Side-chain replacements in a minibinder against D,D-heptose 1,7-bisphosphate phosphatase

The target was D,D-heptose 1,7-bisphosphate phosphatase from Cytophagales.

Target sequence: MNKAIFLDRDGVINVERGKYTFKPEDFTIEAGVKEALEILKKNGYVTVVITNQAGIAKGIYTKEDVEACHAKMHKELPGLIDDVFYAPHYPPISESLGRKPDSLLFERALALYNVDPQQSWMVGDNDRDLVPARKLGMHTVGIGAVERFHSADACVSSLLEAVTSIILK

Starting binder sequence: MSRLTEEEREFLREMRRYARKVPGRMGPALRRFIRRVERKLLRLAKSKSPKERRRRIIRDFRDEFEELVKDYR

Here is the predicted structure of the unmutated complex.
């Protein structure tokens, strides 16, 4: 079975802006992310991004907008992210089992990549992102102040710190 | 006792037929998804939800199901 790193997008891969990021020019890769992912790939991790994109259901942006940002992400991080799953749903408007904290997209990735959750991690900047991974038996890292998390095994300030200080020690 | 429409019953049967053909660990994940969809549809039926809302919910879950299985079609 494979080991994997699951990643939130906004606030982990790209800079969190405090508002919807749907234009490629607003999609900026966080400092240290490329290095962190290179280390993870060198160490044999499957890398999967799982992100809620409620702006699609809200009519603020389109599937095509999201995919344009993801094309930029792959261009800047070539070969470093194995898959990206996004949930376009928003509960007041649409029904979904794929929107975090529901675990469906994690379960899809576990099956598709034959992942052992006990050798795997989720890194997120919101406790909602960590809940489904922890429920499935993965280890968890929160990016941010420890007070913001109930489901994190450790808290750090960046993905690079998560990789070097927690995941790989 | 089911109070599902024929459209809702056919949607569930369609998903179940497909889930039986999917290999490996994805099979159980799809079966869990189908059970949760069925529970939601039954709750809406019991609450006398409008037919248009129930049809919209089928469309939403169909879209989600199609995405889940696209690599196995």

Every structure and every effect on binding described here was predicted computationally, not measured.

Round 1 made the replacement Asp63Glu in helix 3 of the binder, and predicted affinity was essentially unchanged. Neither acid held a lasting contact with the target, so the extra methylene had little to act on. The starting design remained the parent, the best design so far and the basis for the next round.

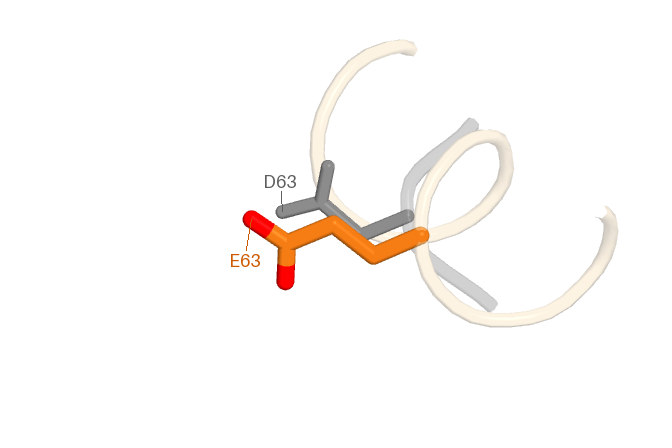
Asp63Glu, with the old side chain gray and the new one orange; target residues are blue in close-ups, but none is near enough to appear here. Each close-up shows one of several predicted models, with close polar atoms joined by dashes; the text counts only contacts that most of the models share.

In round 2, Ala29Gln in helix 2 came out level with the parent in the prediction. Alanine had only grazed the target's Glu107, whereas glutamine lay against it. The binder's Arg25 gained a hydrogen bond to the backbone of target Ala111, but its Arg36 lost a salt bridge to target Asp102. These changes may have offset each other, and alanine stayed.

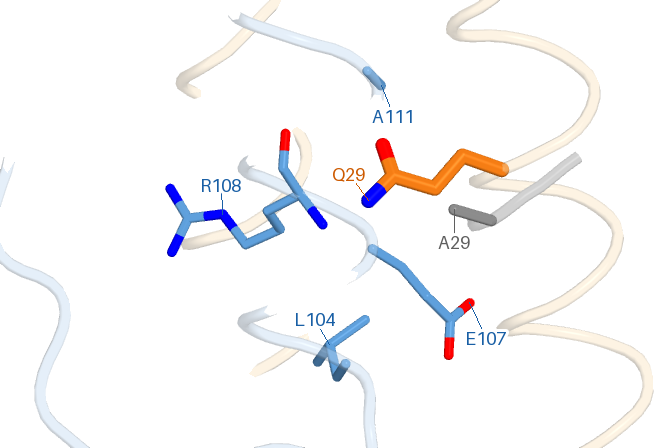
Ala29Gln beside target Leu104, Glu107, Arg108 and Ala111.

Round 3 combined Glu67Asp and Tyr72Ser in helix 3, and predicted affinity was far higher. The shorter acid kept the salt bridge to target Arg108 and rested against that residue, though a backbone hydrogen bond to it was lost. Tyrosine had just brushed target Leu112, and serine made no lasting contact. The binder's Glu64 also shifted its packing from target Leu97 to Leu104. Smaller side chains may have let the helix seat better, but neither replacement can be credited alone. Both were carried forward.

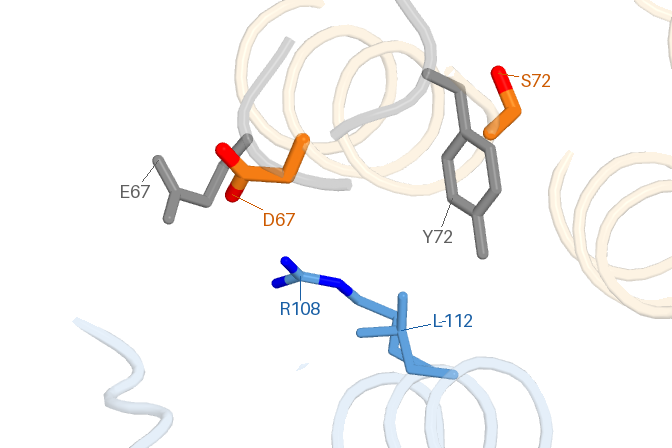
Glu67Asp and Tyr72Ser with target Arg108 and Leu112.

Pro28Ile in helix 2, tried in round 4, was computed to be favorable. Neither residue engaged the target, which suggests an indirect effect. Proline lacks a backbone NH and constrains a helix, so removing it may have let its neighbors settle. The binder's Met26 now met target Leu112, its Arg32 lay against target Glu107, and its Arg25 recovered a hydrogen bond to the backbone of target Val115 seen in the starting design. This variant became the parent.

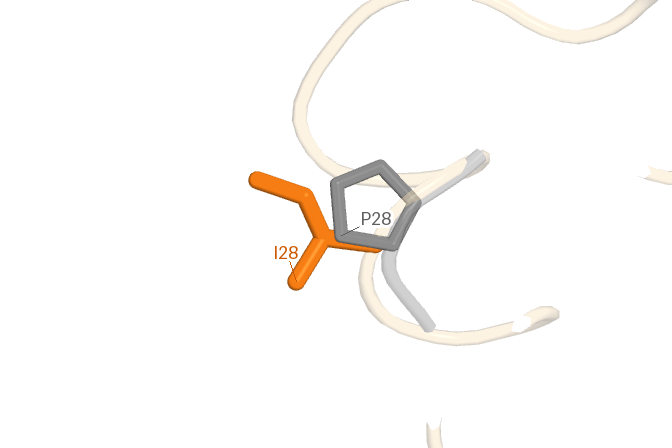
Pro28Ile, with no target residue close enough to draw.

Round 5 introduced Glu52Ala in helix 3, with no appreciable change in the prediction. Neither side chain had a steady partner on the target, so removing the charge broke no interface contact. The parent kept glutamate.

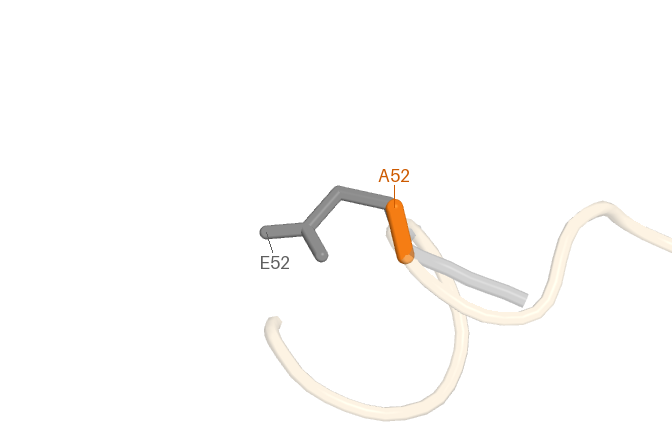
Glu52Ala, with no target residue in drawing range.

In round 6, Ala29Val came out ahead in the prediction. Alanine made no lasting target contact in this parent, while valine reached from helix 2 to the target's Glu107. A compact nonpolar group can sit against the methylenes of a glutamate, and valine may have filled a small gap in that way. It was carried forward.

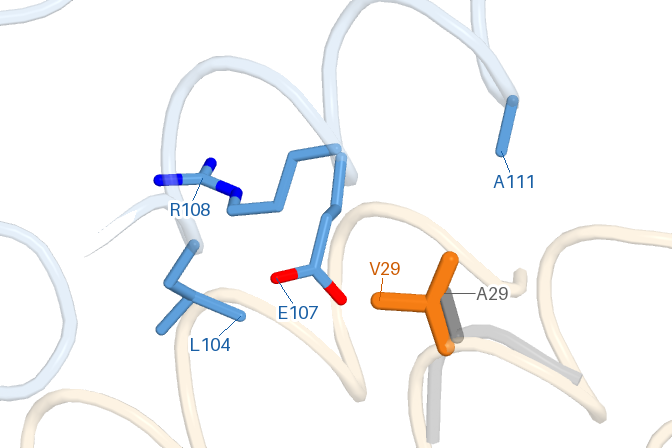
Ala29Val near target Leu104, Glu107, Arg108 and Ala111.

Round 7 enlarged the same side chain with Val29Ile, and predicted affinity was lower. Isoleucine still met target Glu107, but the binder's Arg25 exchanged its hydrogen bond and packing with target Asn114 for contact with target Leu110, and its Met26 left target Leu112. Since glutamine had also reached Glu107 without benefit, that contact alone was apparently not enough, and valine may have been the size that made it without disturbing the neighbors. Valine stayed.

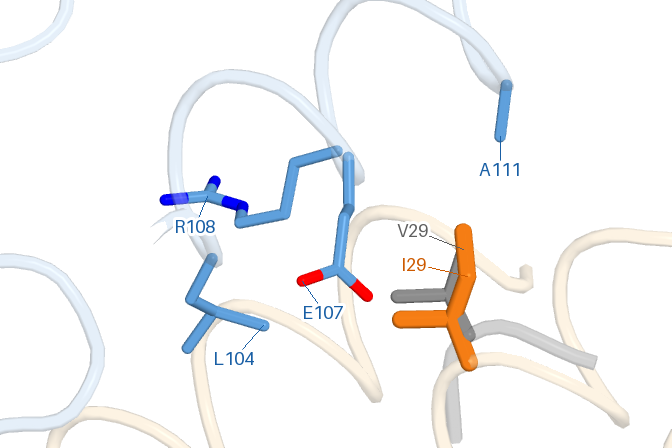
Val29Ile near target Leu104, Glu107, Arg108 and Ala111.

Leu68Asp in helix 3, the replacement in round 8, was computed to be strongly unfavorable. Leucine had nestled against target Leu104 and Arg108, whereas aspartate only skimmed Arg108 and formed no salt bridge despite its opposite charge. The binder's Asp67 lost its packing with that arginine, and its Phe61 came away from target Glu95 and Ser96. New contacts from binder Met26, Phe33 and Arg53 did not compensate. The likely cost was putting a carboxylate, which is hard to strip of water, on a nonpolar patch. Leucine was retained.

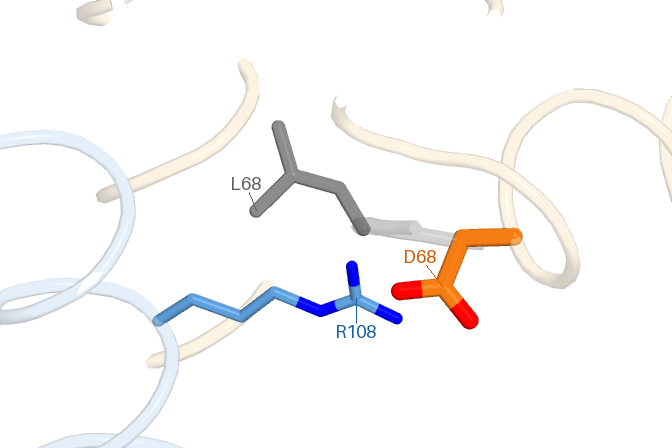
Leu68Asp with target Arg108, the old binder superimposed on the new pose.

Round 9 paired Phe33Thr with Lys40Arg in helix 2 and came out behind in the prediction. Phenylalanine had covered target Leu97 and Leu104, but threonine reached only Leu104. At binder position 40, a salt bridge to target Glu95 gave way to one with Asp102, along with contact to the target's Leu97 and a hydrogen bond to its Ser96 backbone. The binder's Arg36 lost both Leu97 and Asp102, so the new arginine partly took over existing partners. Binder Arg56 and Arg59 also rearranged along the target loop. This round alone could not separate the two replacements, and neither was kept.

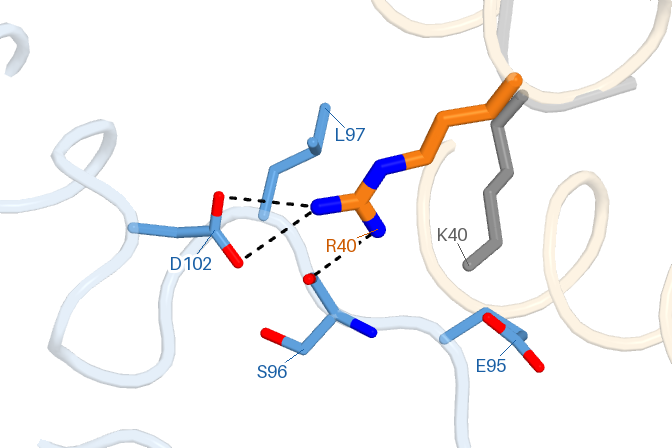
Lys40Arg with target Glu95, Ser96, Leu97 and Asp102.

Round 10 paired Phe33Thr with Phe61Tyr in helix 3, and predicted affinity was lower than the parent's. Tyrosine preserved the ring's contacts with target Glu95, Ser96 and Leu97, but threonine scarcely reached target Leu97 and Leu104. The binder's Arg36 again lost target Leu97 and Asp102, and its Glu64 moved from Leu104 to Leu97. Poorer coverage of the two leucines was a plausible cause, and the pair was dropped.

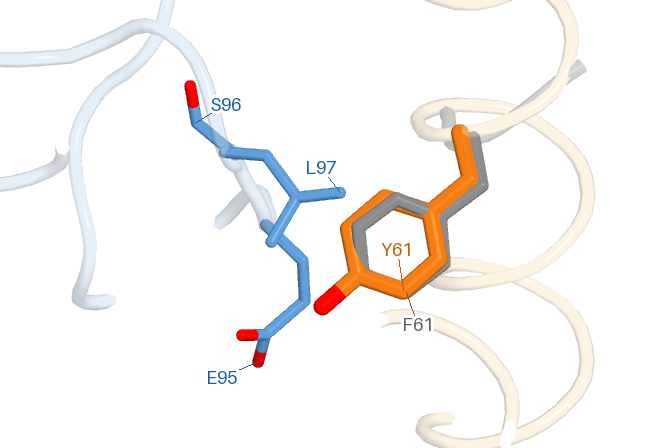
Phe61Tyr with target Glu95, Ser96 and Leu97.

In round 11, Phe61Tyr alone was computed to be neutral. Either ring lay along target Glu95, Ser96 and Leu97, and the hydroxyl added no hydrogen bond to the target. This pointed to Phe33Thr as the source of the loss in round 10. The parent was unchanged.

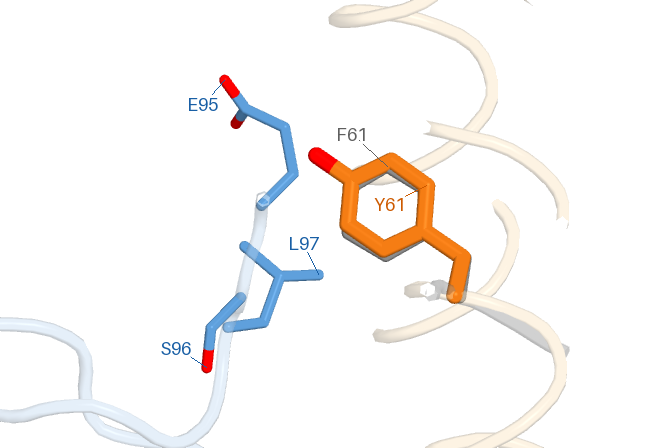
Phe61Tyr alongside target Glu95, Ser96 and Leu97.

Round 12 tested Lys40Arg alone, which left predicted affinity about where it was. Arginine made the same salt bridge to target Glu95 as lysine, so either cation seemed to serve. That implicated Phe33Thr in round 9 as well. Lysine stayed.

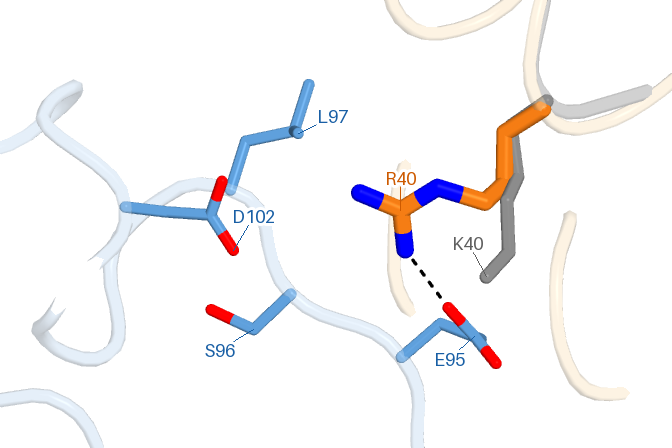
Lys40Arg beside target Glu95, Ser96, Leu97 and Asp102.

Lys46Arg in helix 2 and Asp63Glu in helix 3 came together in round 13, and the prediction hardly moved. Both conserved the charge at positions that had no lasting target contact before or after. Neither was adopted.

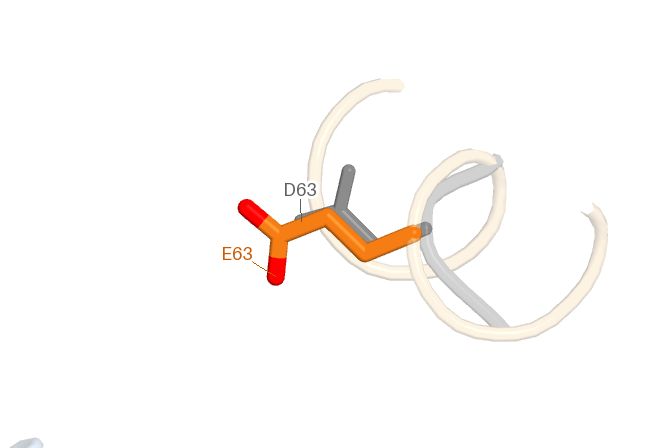
Asp63Glu, with no target residue near enough to show.

In round 14, Arg53Asn in helix 3 came out even with the parent in the prediction. Arginine had formed a salt bridge to target Glu95, and asparagine made no steady contact. The bridge apparently contributed little, perhaps because the binder's Lys40 already paired with that glutamate. The parent kept arginine.

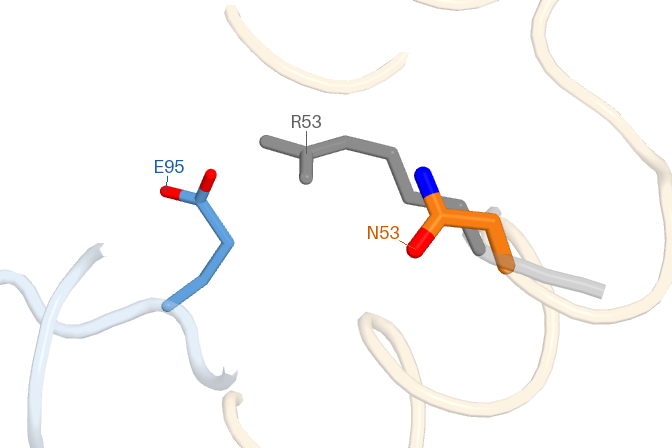
Arg53Asn with target Glu95.

Round 15 made Leu68Val, and predicted affinity was much the same. Valine maintained both of leucine's contacts, with target Leu104 and Arg108. Set against the aspartate result, this suggested that nonpolar character mattered more here than exact length. Leucine remained.

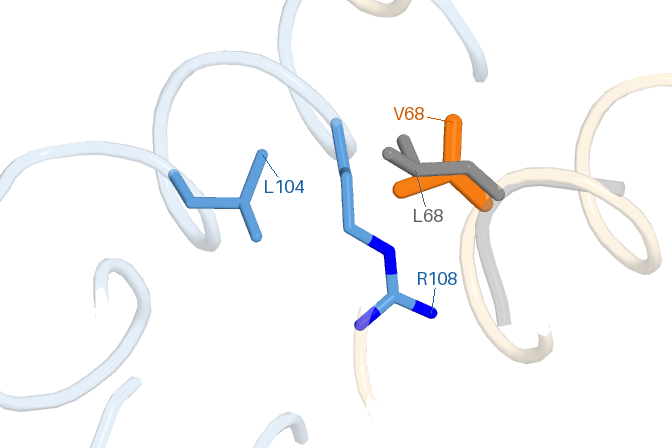
Leu68Val with target Leu104 and Arg108.

Round 16 joined Arg9Lys in helix 1 to Lys40Arg, a combination computed to be neutral. Binder position 9 did not engage the target with either residue. Arginine at position 40 kept the salt bridge to target Glu95 and added one to Asp102, plus a hydrogen bond to the target's Ser96 backbone. The contacts do not explain why these additions brought no gain. Neither replacement was carried forward.

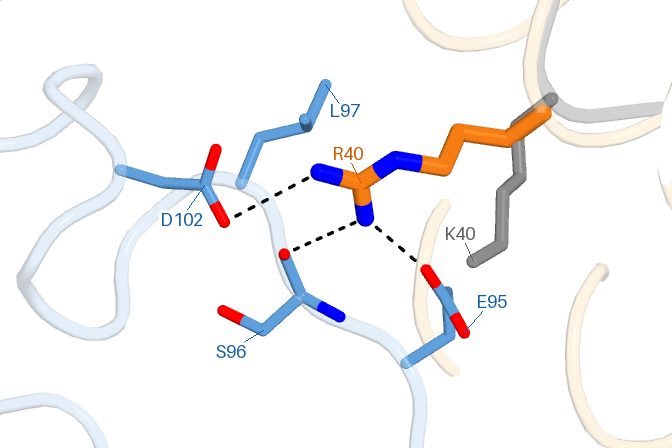
Lys40Arg among target Glu95, Ser96, Leu97 and Asp102.

With Arg56Lys in helix 3, round 17 roughly matched the parent in the prediction. Lysine retained the hydrogen bond to the backbone of target Ile93 but lost arginine's packing against that residue, which therefore seemed dispensable. Arginine stayed.

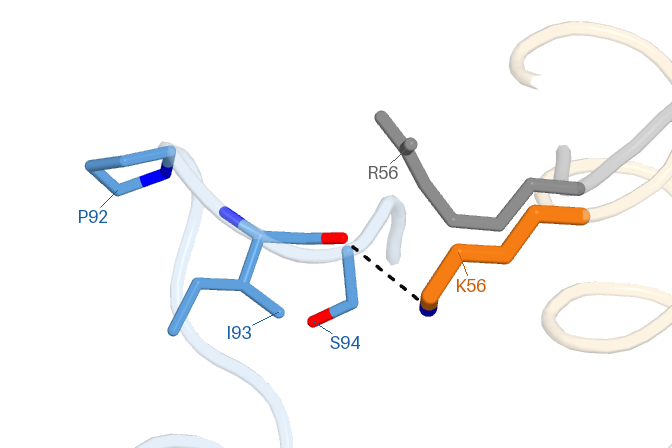
Arg56Lys with target Pro92, Ile93 and Ser94.

Round 18 placed Val37Lys in helix 2 and was computed to be unfavorable. Lysine made fuller contact with target Leu97 than valine had, but the binder's Phe61 lost target Ser96 and Leu97, and its Asp60 lost target Ser94. The long, charged side chain may have crowded helix 3 away from this loop. It was not kept.

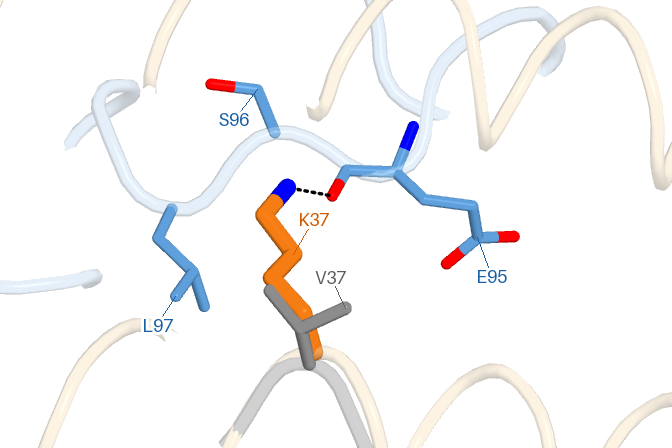
Val37Lys with target Glu95, Ser96 and Leu97.

The best design overall was the parent established in round 6, carrying Pro28Ile, Ala29Val, Glu67Asp and Tyr72Ser. Its predicted affinity was far higher than that of the starting design, and its interface was modelled with confidence.

Final binder sequence: MSRLTEEEREFLREMRRYARKVPGRMGIVLRRFIRRVERKLLRLAKSKSPKERRRRIIRDFRDEFEDLVKDSR

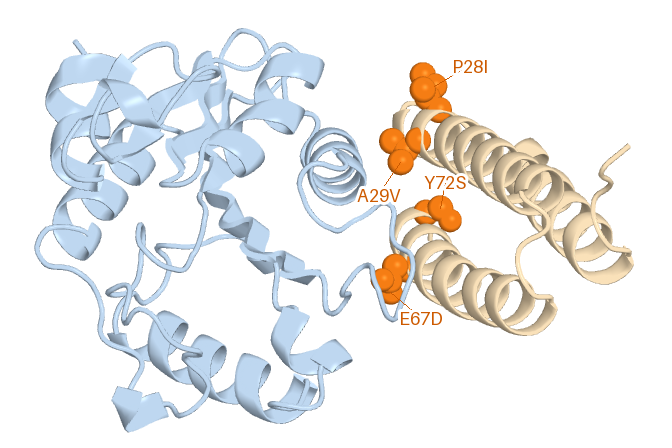
The whole final complex, with the target pale blue, the binder pale orange and the side chains that differ from the start as orange spheres.

Taken together, the predictions favored a binder whose helices 2 and 3 covered target Leu97 and Leu104 with nonpolar side chains. On the binder, that meant phenylalanine at 33 to span both leucines, phenylalanine or tyrosine at 61 along the target loop, and leucine or valine at 68. They also favored a compact valine at 29 against target Glu107, isoleucine over proline at 28, and aspartate at 67 with serine at 72, which were tested only as a pair.

Around this center, the favored design matched the target's charges. Binder Asp67 and Asp71 paired with target Arg108, while binder Arg32, Arg36 and a lysine or arginine at 40 faced the target acids Glu107, Asp102 and Glu95. Binder Arg25, Arg56, Asp60 and Glu64 hydrogen-bonded to the target backbone, although most of these polar positions were never varied. The predictions argued against a carboxylate at binder position 68, a small polar residue at 33, lysine at 37 and isoleucine at 29. Extra polar contacts at 40 brought no predicted gain, and new contacts tended not to help when they came at the expense of a neighbor's.